Target, a DUF4926 domain-containing protein from Pseudomonadota: MALKFVVCVQKEGLGDFDGDDLTIGRLYEIVEEDAGHGMARVIDDSGEDFLYPTTCFEAVSVSEPTAHRLHEMLALAA

Starting antibody Fv: VH: QVQLQESGPGLVKPSQTLSLTCSFSGFSSSIGMSGAGWIRQPSGKGLEWLAHISRSGTINYNPSLKSRLTISKDTSKNQVSLKITSVTAADTAVYFCARLSSAFLAFSSWGQGTLVTVSS VL: DIQMTQSTSSLSASVGDRVTITCRASQSINNWLNWYQQKPGKAVKLLIYWAEYLKSGVPSRFSGSGSGTDYTLTISSLQQEDFATYFCQQSFNGRITFGQGTKLEIK

The predicted pose of the binder on its target:
């Protein structure tokens, strides 16, 4: 399974969704890219995974060694 | 994992102010403290939401209790506090704090609860 | 304010049974509904959020469904550790109301 990451680039136009556990400019690990209903499952600022609109994010491409390093770093921050 | 622990007085006399503190631990200082809420449960009864405060500081109170409630957050101490003024025997309950997930307003992690008894 | 009604306060079942717990809102809540499990001596657990999505670490025998005003929590094959009290909770419009709870007891 390839580790995937996104950056939160905006929190506007969320409708009923609250973005308080997302920080614009911060990197997040994706658990499920397409969770249905235009949503992605990400590990948010709480360290737990929840659904967020995909419009909040831009994909980030990193090398495989960097992806594993980021995964470890984010797990420690959680 | 995020951990929450309630601290309270145990026994409070009627008409006094009840003060509760919720201490957060097990999270990175770079991410900061999440939002939190307070929920109470009288013996043998259901859960009653009291208040919550988001990570950004947005506050919501149970409208039936709003005049008596104050929730606050001290990020330097990783604490969320609740005050309930003019208590009566009806305020006797187990008081829980819980981590608020801002997505869907769900309480994703709960403390074990602290019993508060209001008695002469 | 939105009232949440769990019409059954206590329900008896045996290990292996399929159990359904219901929750009705006084108005449409557009799937802004969460389910919790409470056991004596244990921290309350979030089971399901947004009506149907399982919280990470919750066994797959739990599922949620419903829409509008009517919501259900289903346990497909009841286990010994599932005897507990189950609460629904709405969060429509930023306010929070819990149902009265349904206690699931061993038959």
């Amino acid at each position: 399974m390839a580790l995937k990451f996104v950056v939160c680039v905006q929190k506007e136009g969320l409708g009923d969704f609250d973005g308080d556990d997302l920080t614009i400019g911060r990197l997040y690990e994706i658990v499920e890219e397409d969770a249905g209903h235009g949503m992605a499952r990400v590990i948010d600022d709480s360290g737990e995974d929840f659904l967020y609109p995909t419009t909040c994010f831009e994909a980030v491409s990193v090398s495989e060694p960097t992806a594993h390093r980021l995964h470890e770093m984010l797990a420690l921050a959680a | 994992q995020v951990q929450l622990q309630e601290s309270g007085p145990g026994l409070v006399k009627p008409s006094q102010t009840l003060s509760l503190t919720c201490s957060f631990s097990g999270f990175s200082s770079s991410i900061g403290m999440s939002g939190a809420g307070w929920i109470r449960q009288p013996s043998g009864k259901g859960l009653e939401w009291l208040a919550h405060i988001s990570r950004s500081g947005t506050i919501n109170y149970n409208p039936s209790l709003k005049s008596r409630l104050t929730i606050s957050k001290d990020t330097s101490k990783n604490q969320v506090s609740l005050k309930i003024t003019s208590v009566t025997a009806a305020d006797t309950a187990v008081y829980f704090c819980a981590r608020l997930s801002s997505a869907f307003l769900a309480f994703s992690s709960w403390g074990q609860g602290t019993l508060v008894t209001v008695s002469s | 304010d939105i009232q949440m009604t769990q019409s059954t306060s206590s329900l008896s079942a045996s290990v292996g049974d399929r159990v359904t717990i219901t929750c009705r809102a006084s108005q449409s809540i557009n799937n802004w509904l969460n389910w919790y499990q409470q056991k004596p001596g244990k921290a309350v657990k979030l089971l399901i959020y947004w009506a149907e999505y399982l919280k990470s670490g919750v066994p797959s025998r739990f599922s949620g469904s419903g829409s509008g005003t009517d919501y259900t929590l289903t346990i497909s094959s009841l286990q010994q550790e599932d005897f507990a009290t189950y609460f629904c909770q709405q969060s429509f419009n930023g306010r929070i109301t819990f149902g009265q709870g349904t206690k699931l007891e061993i038959k």

The site combined acidic and hydrophobic surfaces. The heavy chain met target Asp20, Asp21 and Asp45 in loops and Ala77 in a helix. Both chains reached target Phe17 and a strand bearing Glu48, Phe50 and Leu51. Numbering is sequential along each chain, and antibody residues are marked heavy or light. Every structure, gain, loss and neutral effect described here was computed rather than measured.

## Candidate 1

Heavy R55W/S102T was predicted to destabilize the complex greatly. Heavy Arg55 had formed a salt bridge with target Asp21, to which heavy Ser102 had hydrogen-bonded. No reliable pose emerged, so the cost of losing a positive charge beside this acidic loop could only be inferred.

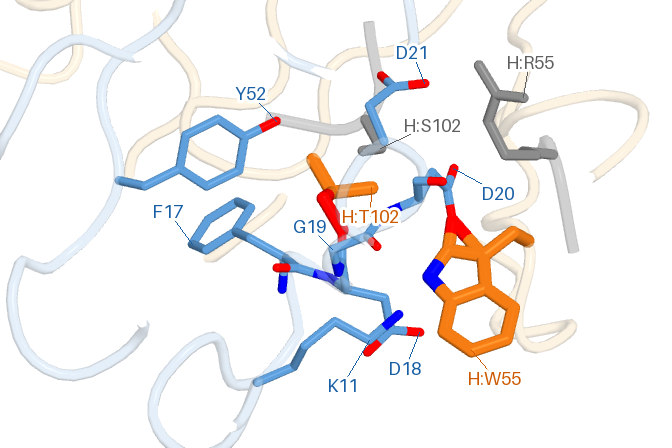
Heavy R55W/S102T near target Asp18, Asp20 and Asp21, with old side chains gray, new ones orange and target residues blue. In every panel, a dashed line is a polar contact in that particular model; the text counts only contacts that most of the models share.

## Candidate 2

Heavy I31R with light K55R was predicted to be harmless, but brought no gain and was not kept. Heavy Arg31 retained isoleucine's packing against target Asp45, lost Ala77 and approached the like-charged Arg26. Light Arg55 preserved the salt bridge to target Glu48 without lysine's contact with Phe50.

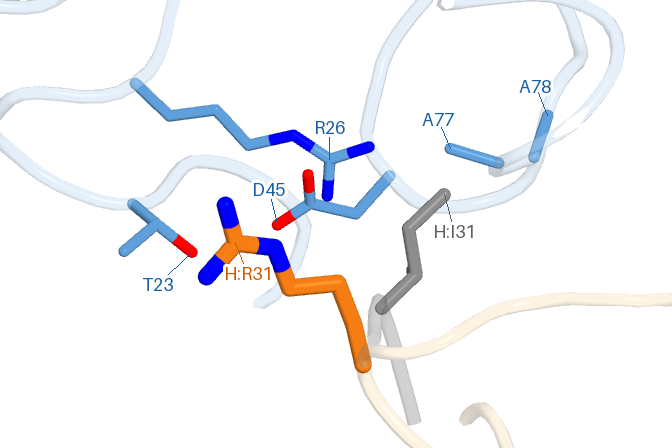
Heavy I31R near target Arg26, Asp45 and Ala77.

## Candidate 3

Heavy R55Y with light Y53W was predicted to be very harmful. The changes removed the heavy Arg55 charge that paired with target Asp21, and light Tyr53, which had touched target Leu51 and hydrogen-bonded to the Ala35 backbone. Neither new ring could be placed with confidence.

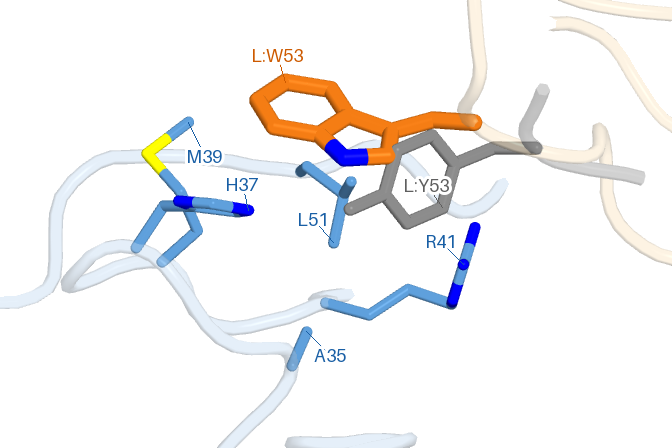
Light Y53W near target Ala35 and Leu51.

## Candidate 4

Heavy R99I/S108P was predicted to destabilize the complex severely. Heavy Arg99 had bonded to target Asp21 and Ser46, and heavy Ser108 to target Glu48. The new pose was uncertain, but neither replacement side chain can donate a hydrogen bond, a plausible drawback among carboxylates.

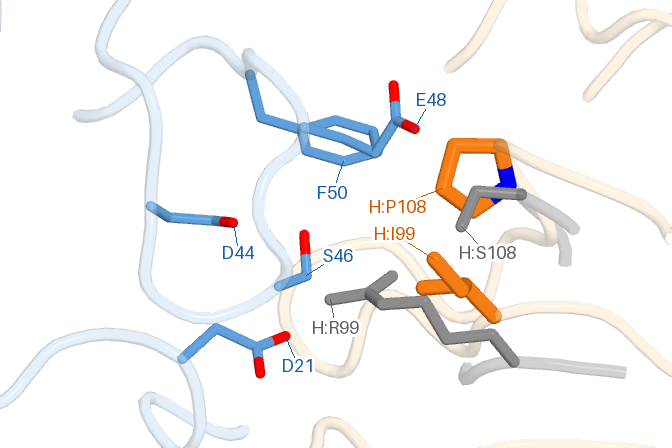
Heavy R99I/S108P near target Asp21, Ser46 and Glu48.

## Candidate 5

Combining heavy S101M with light K55T was predicted to be strongly harmful. Both original residues had rested against target Phe50, and light Lys55 had paired with target Glu48. Added bulk or lost charge may have mattered, but no dependable structure distinguished them.

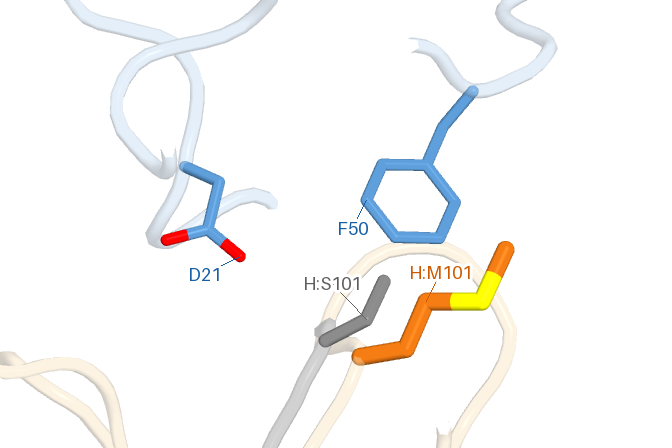
Heavy S101M near target Asp21 and Phe50.

## Candidate 6

Heavy F27V/R55H was predicted to be harmful. Heavy Phe27 had only grazed target Ala77 and Ala78. Histidine, shorter than arginine and mostly uncharged, was probably a poorer partner for target Asp21, although the new arrangement remained unresolved.

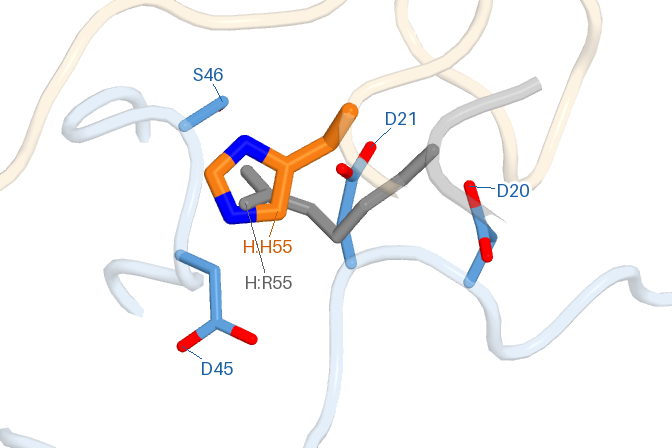
Heavy R55H near target Asp20, Asp21 and Asp45.

## Candidate 7

Light W32R was predicted to be neutral and was not adopted. Tryptophan had lain against target Asp16 and Phe17, whereas arginine formed a salt bridge with Asp16. The charge pair apparently made up for the lost packing.

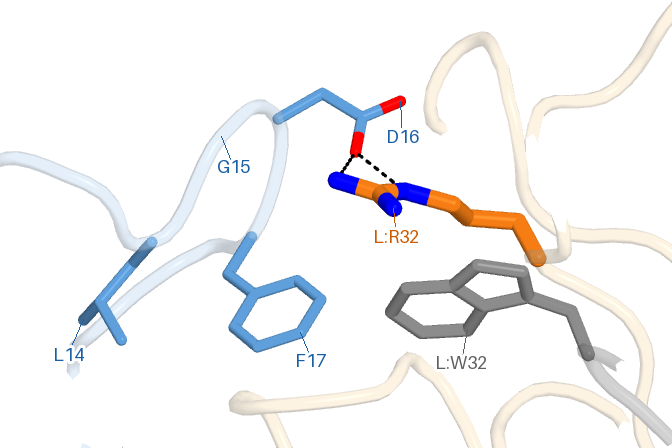
Light W32R near target Asp16 and Phe17.

## Candidate 8

Heavy I31L/S101A was predicted to leave stability about the same, so the starting design stood. Heavy Leu31 stayed against target Asp45 and exchanged Ala77 for Arg26. Heavy Ala101 touched target Phe50 as serine had, suggesting that this contact needed no hydroxyl.

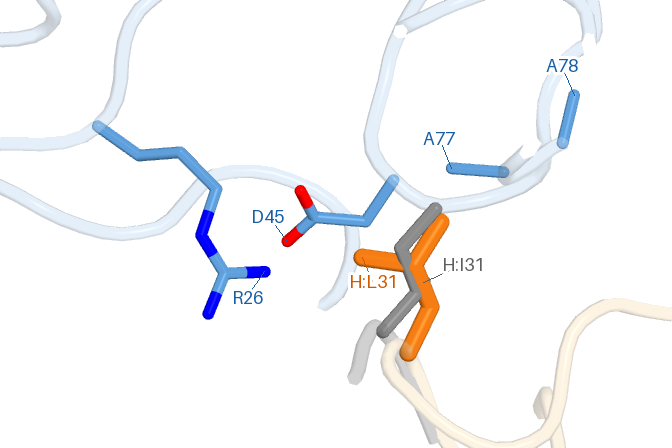
Heavy I31L near target Arg26, Asp45 and Ala77.

## Candidate 9

Light Y53Q/K55Y was predicted to destabilize the complex. One change removed a ring from target Leu51, and the other removed the positive charge facing target Glu48. The new contacts could not be modelled reliably, and either loss may have contributed.

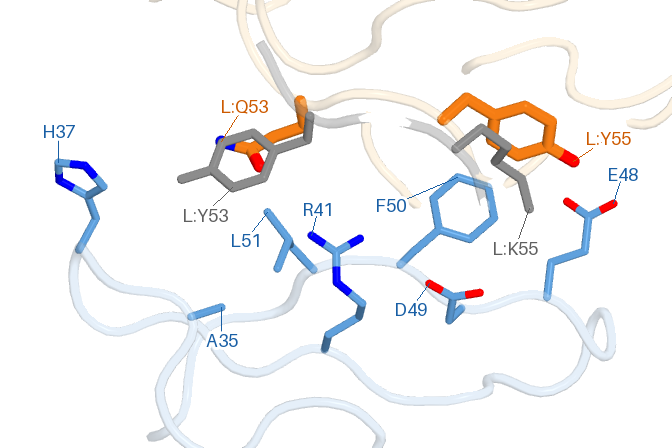
Light Y53Q/K55Y near target Glu48, Phe50 and Leu51.

## Candidate 10

Light W32Y/K55R was predicted to stabilize the complex and became the best design so far. Light Tyr32 gave up tryptophan's contacts with target Asp16 and Phe17, while light Arg55 kept the bridge to target Glu48. Heavy His52 and Ser54 now met target Phe17, and packing at target Ala77 was lost. The changed residues' own contacts did not explain the gain, which may have come from repacking around Phe17.

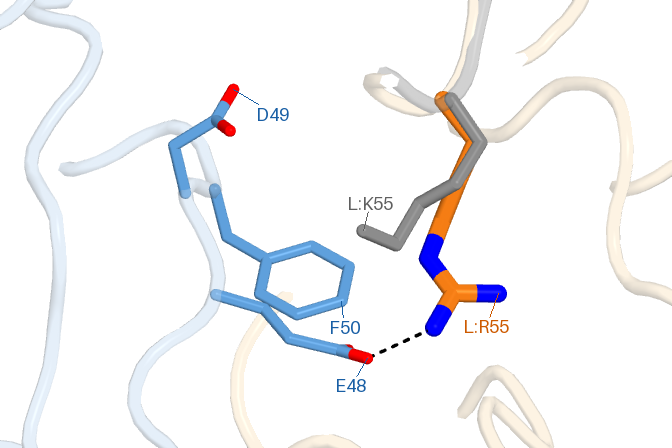
Light K55R near target Glu48 and Phe50.

## Candidate 11

On this new background, heavy I31Y/S54T was predicted to be harmful. Heavy Tyr31 reached beyond target Asp45 to Arg26, Ala77 and Ala78. Heavy Thr54 hydrogen-bonded to target Asp20 instead of touching Phe17, and heavy His52 and Thr58 also left that ring. The added contacts may not have repaid the loss around Phe17.

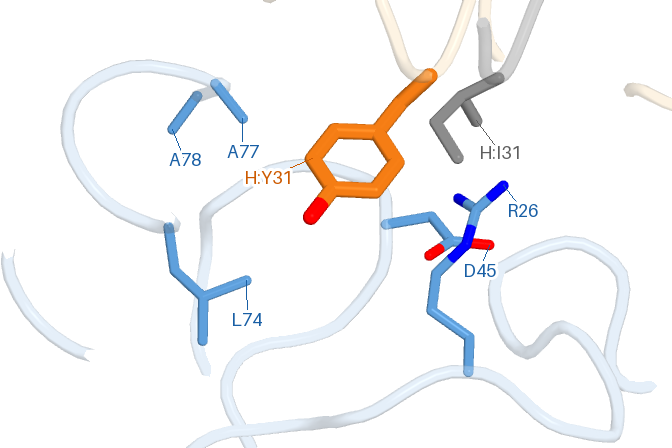
Heavy I31Y near target Arg26, Asp45, Ala77 and Ala78.

## Candidate 12

Light E52D/R55H was predicted to destabilize the complex. Light Glu52 had merely brushed target His37, and aspartate made no lasting contact. Light His55 lay against target Phe50 but lacked the salt bridge to Glu48, the likelier cost. Heavy His52 and Ser54 also lost contact with target Phe17.

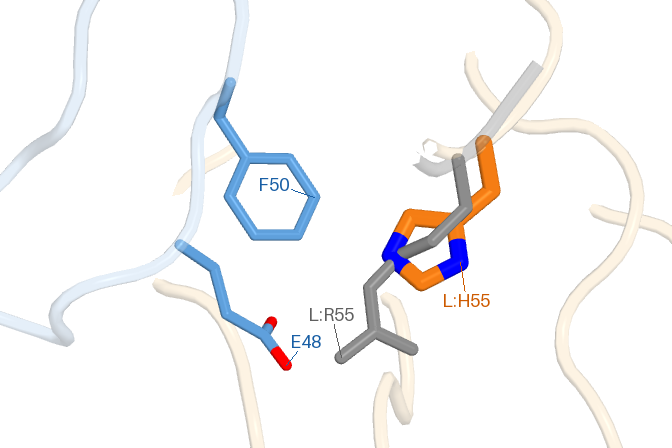
Light R55H near target Glu48 and Phe50.

## Candidate 13

The single change light I96W was predicted to be helpful and was carried forward. Isoleucine had made no consistent contact, whereas the larger indole reached target Phe17. The pose shifted, bringing heavy Ser34 against target Asp20 and parting heavy Arg55 from its salt bridge with target Asp21. Aromatic packing and the new fit apparently outweighed that loss.

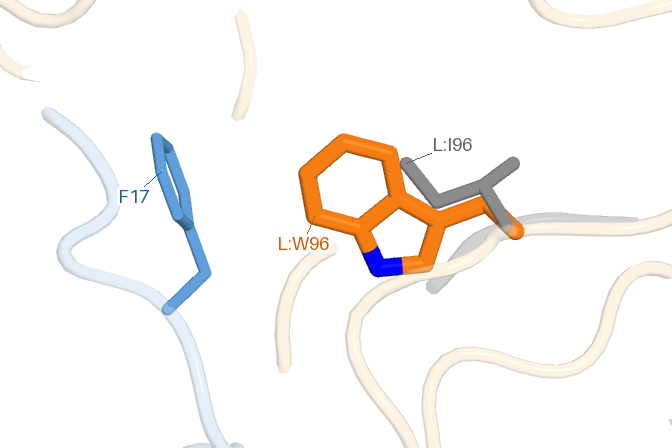
Light I96W near target Phe17, with the old binder laid onto the new pose.

## Candidate 14

Heavy I31S with light Y53S was predicted to be harmless, though it was not retained. Heavy Ser31 traded packing against target Asp45 and Ala77 for a hydrogen bond to Arg26. Light Ser53 gave up most of tyrosine's contact with target Met39 and Leu51, but light Trp50 now met Met39, perhaps compensating.

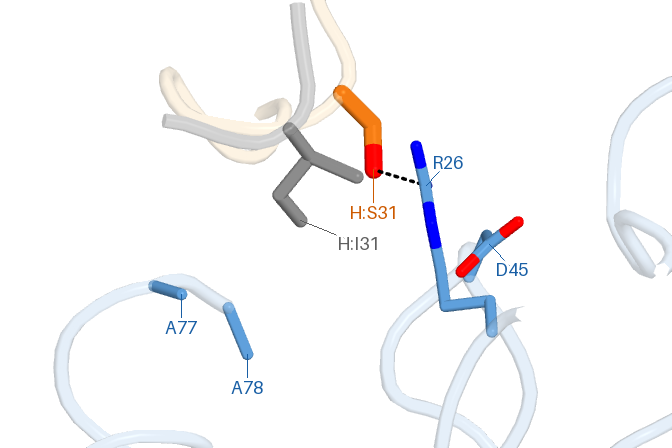
Heavy I31S near target Arg26, Asp45 and Ala77.

## Candidate 15

Heavy I31Y alone was predicted to be harmful. Tyrosine leaned on target Arg26 in place of Asp45 and Ala77. Heavy Ser34 lost target Asp20, and heavy Ser102 lost its hydrogen bond to the target Leu22 backbone. As in candidate 11, the rigid ring may have disturbed the fit elsewhere.

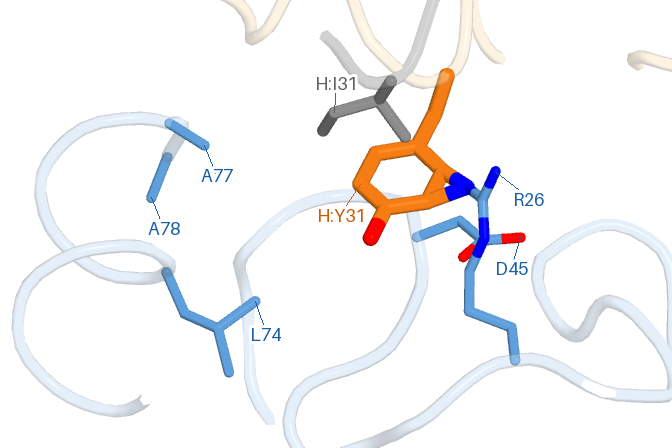
Heavy I31Y near target Arg26, Asp45 and Ala77.

## Candidate 16

Light Y32F/G94N was predicted to stabilize the complex and became the best design so far. In the shifted pose, light Tyr32 had touched target Gly15 and hydrogen-bonded to the Gly13 backbone. Phenylalanine packed against both Leu14 and Gly15, a plausible match for a nonpolar ring. Light Asn94 grazed target Asp16, where glycine had made no steady contact. Neither change was tested alone.

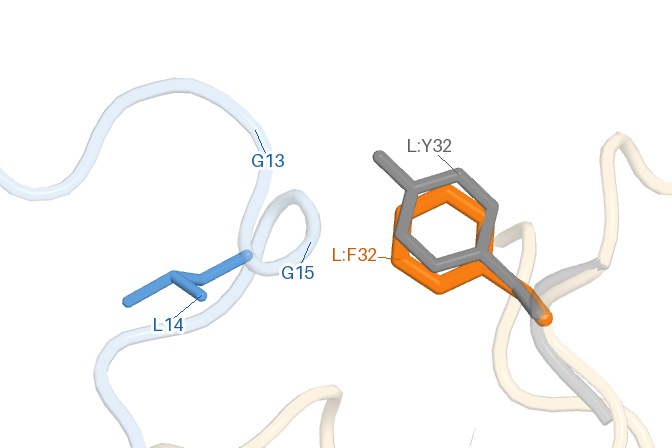
Light Y32F near target Gly13, Leu14 and Gly15.

## Candidate 17

Heavy I31S with light W96I was predicted to destabilize the complex greatly. Heavy Ser31 lost target Ala77 but hydrogen-bonded to the Asp45 backbone. Light Ile96 no longer reached target Phe17, and the pose shifted, separating heavy His52 from that ring and heavy Ser34 and Gly35 from target Asp20. Since candidate 14 had tolerated heavy I31S, losing tryptophan was the likelier cause.

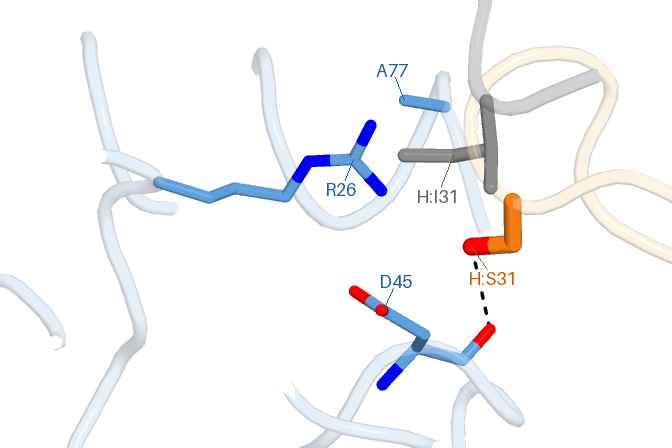
Heavy I31S near target Arg26, Asp45 and Ala77.

## The resulting design

Candidate 16 was the best overall, with a predicted complex far more favorable than the starting one. It carried light W32F/K55R/G94N/I96W and an unchanged heavy chain.

Final sequence: VH: QVQLQESGPGLVKPSQTLSLTCSFSGFSSSIGMSGAGWIRQPSGKGLEWLAHISRSGTINYNPSLKSRLTISKDTSKNQVSLKITSVTAADTAVYFCARLSSAFLAFSSWGQGTLVTVSS VL: DIQMTQSTSSLSASVGDRVTITCRASQSINNFLNWYQQKPGKAVKLLIYWAEYLRSGVPSRFSGSGSGTDYTLTISSLQQEDFATYFCQQSFNNRWTFGQGTKLEIK

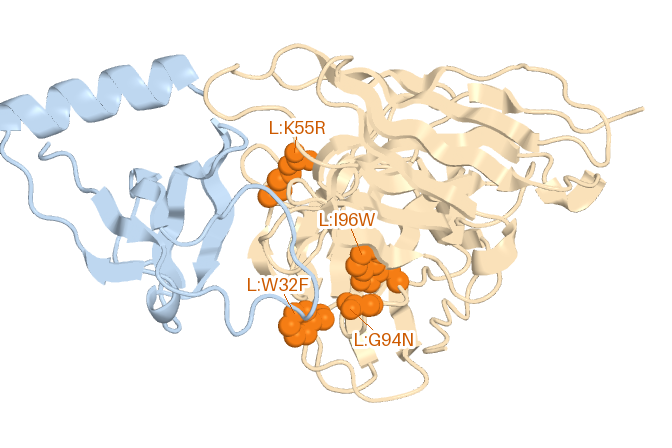
The final complex, with the target pale blue, the binder pale orange and side chains that differ from the start as orange spheres.

The predictions favored surrounding target Phe17, with a large aromatic side chain at light 96 joining heavy His52, Leu100 and Leu105. Nearby, phenylalanine at light 32 suited target Leu14 and Gly15. They also favored positive charges facing the carboxylates: arginines at heavy 55 and 99 for target Asp21, and at light 55 for target Glu48. Small residues at heavy 34, 35 and 102 fitted against target Asp20, while light Tyr49 covered target Phe50 and Leu51.

Heavy 31 tolerated leucine, serine or arginine, and light 53 tolerated serine, each within a paired change. The predictions argued against tyrosine at heavy 31 and against returning light 96 to isoleucine. They also disfavored every candidate that removed the positive charge at heavy 55, heavy 99 or light 55, although each of those carried a second change.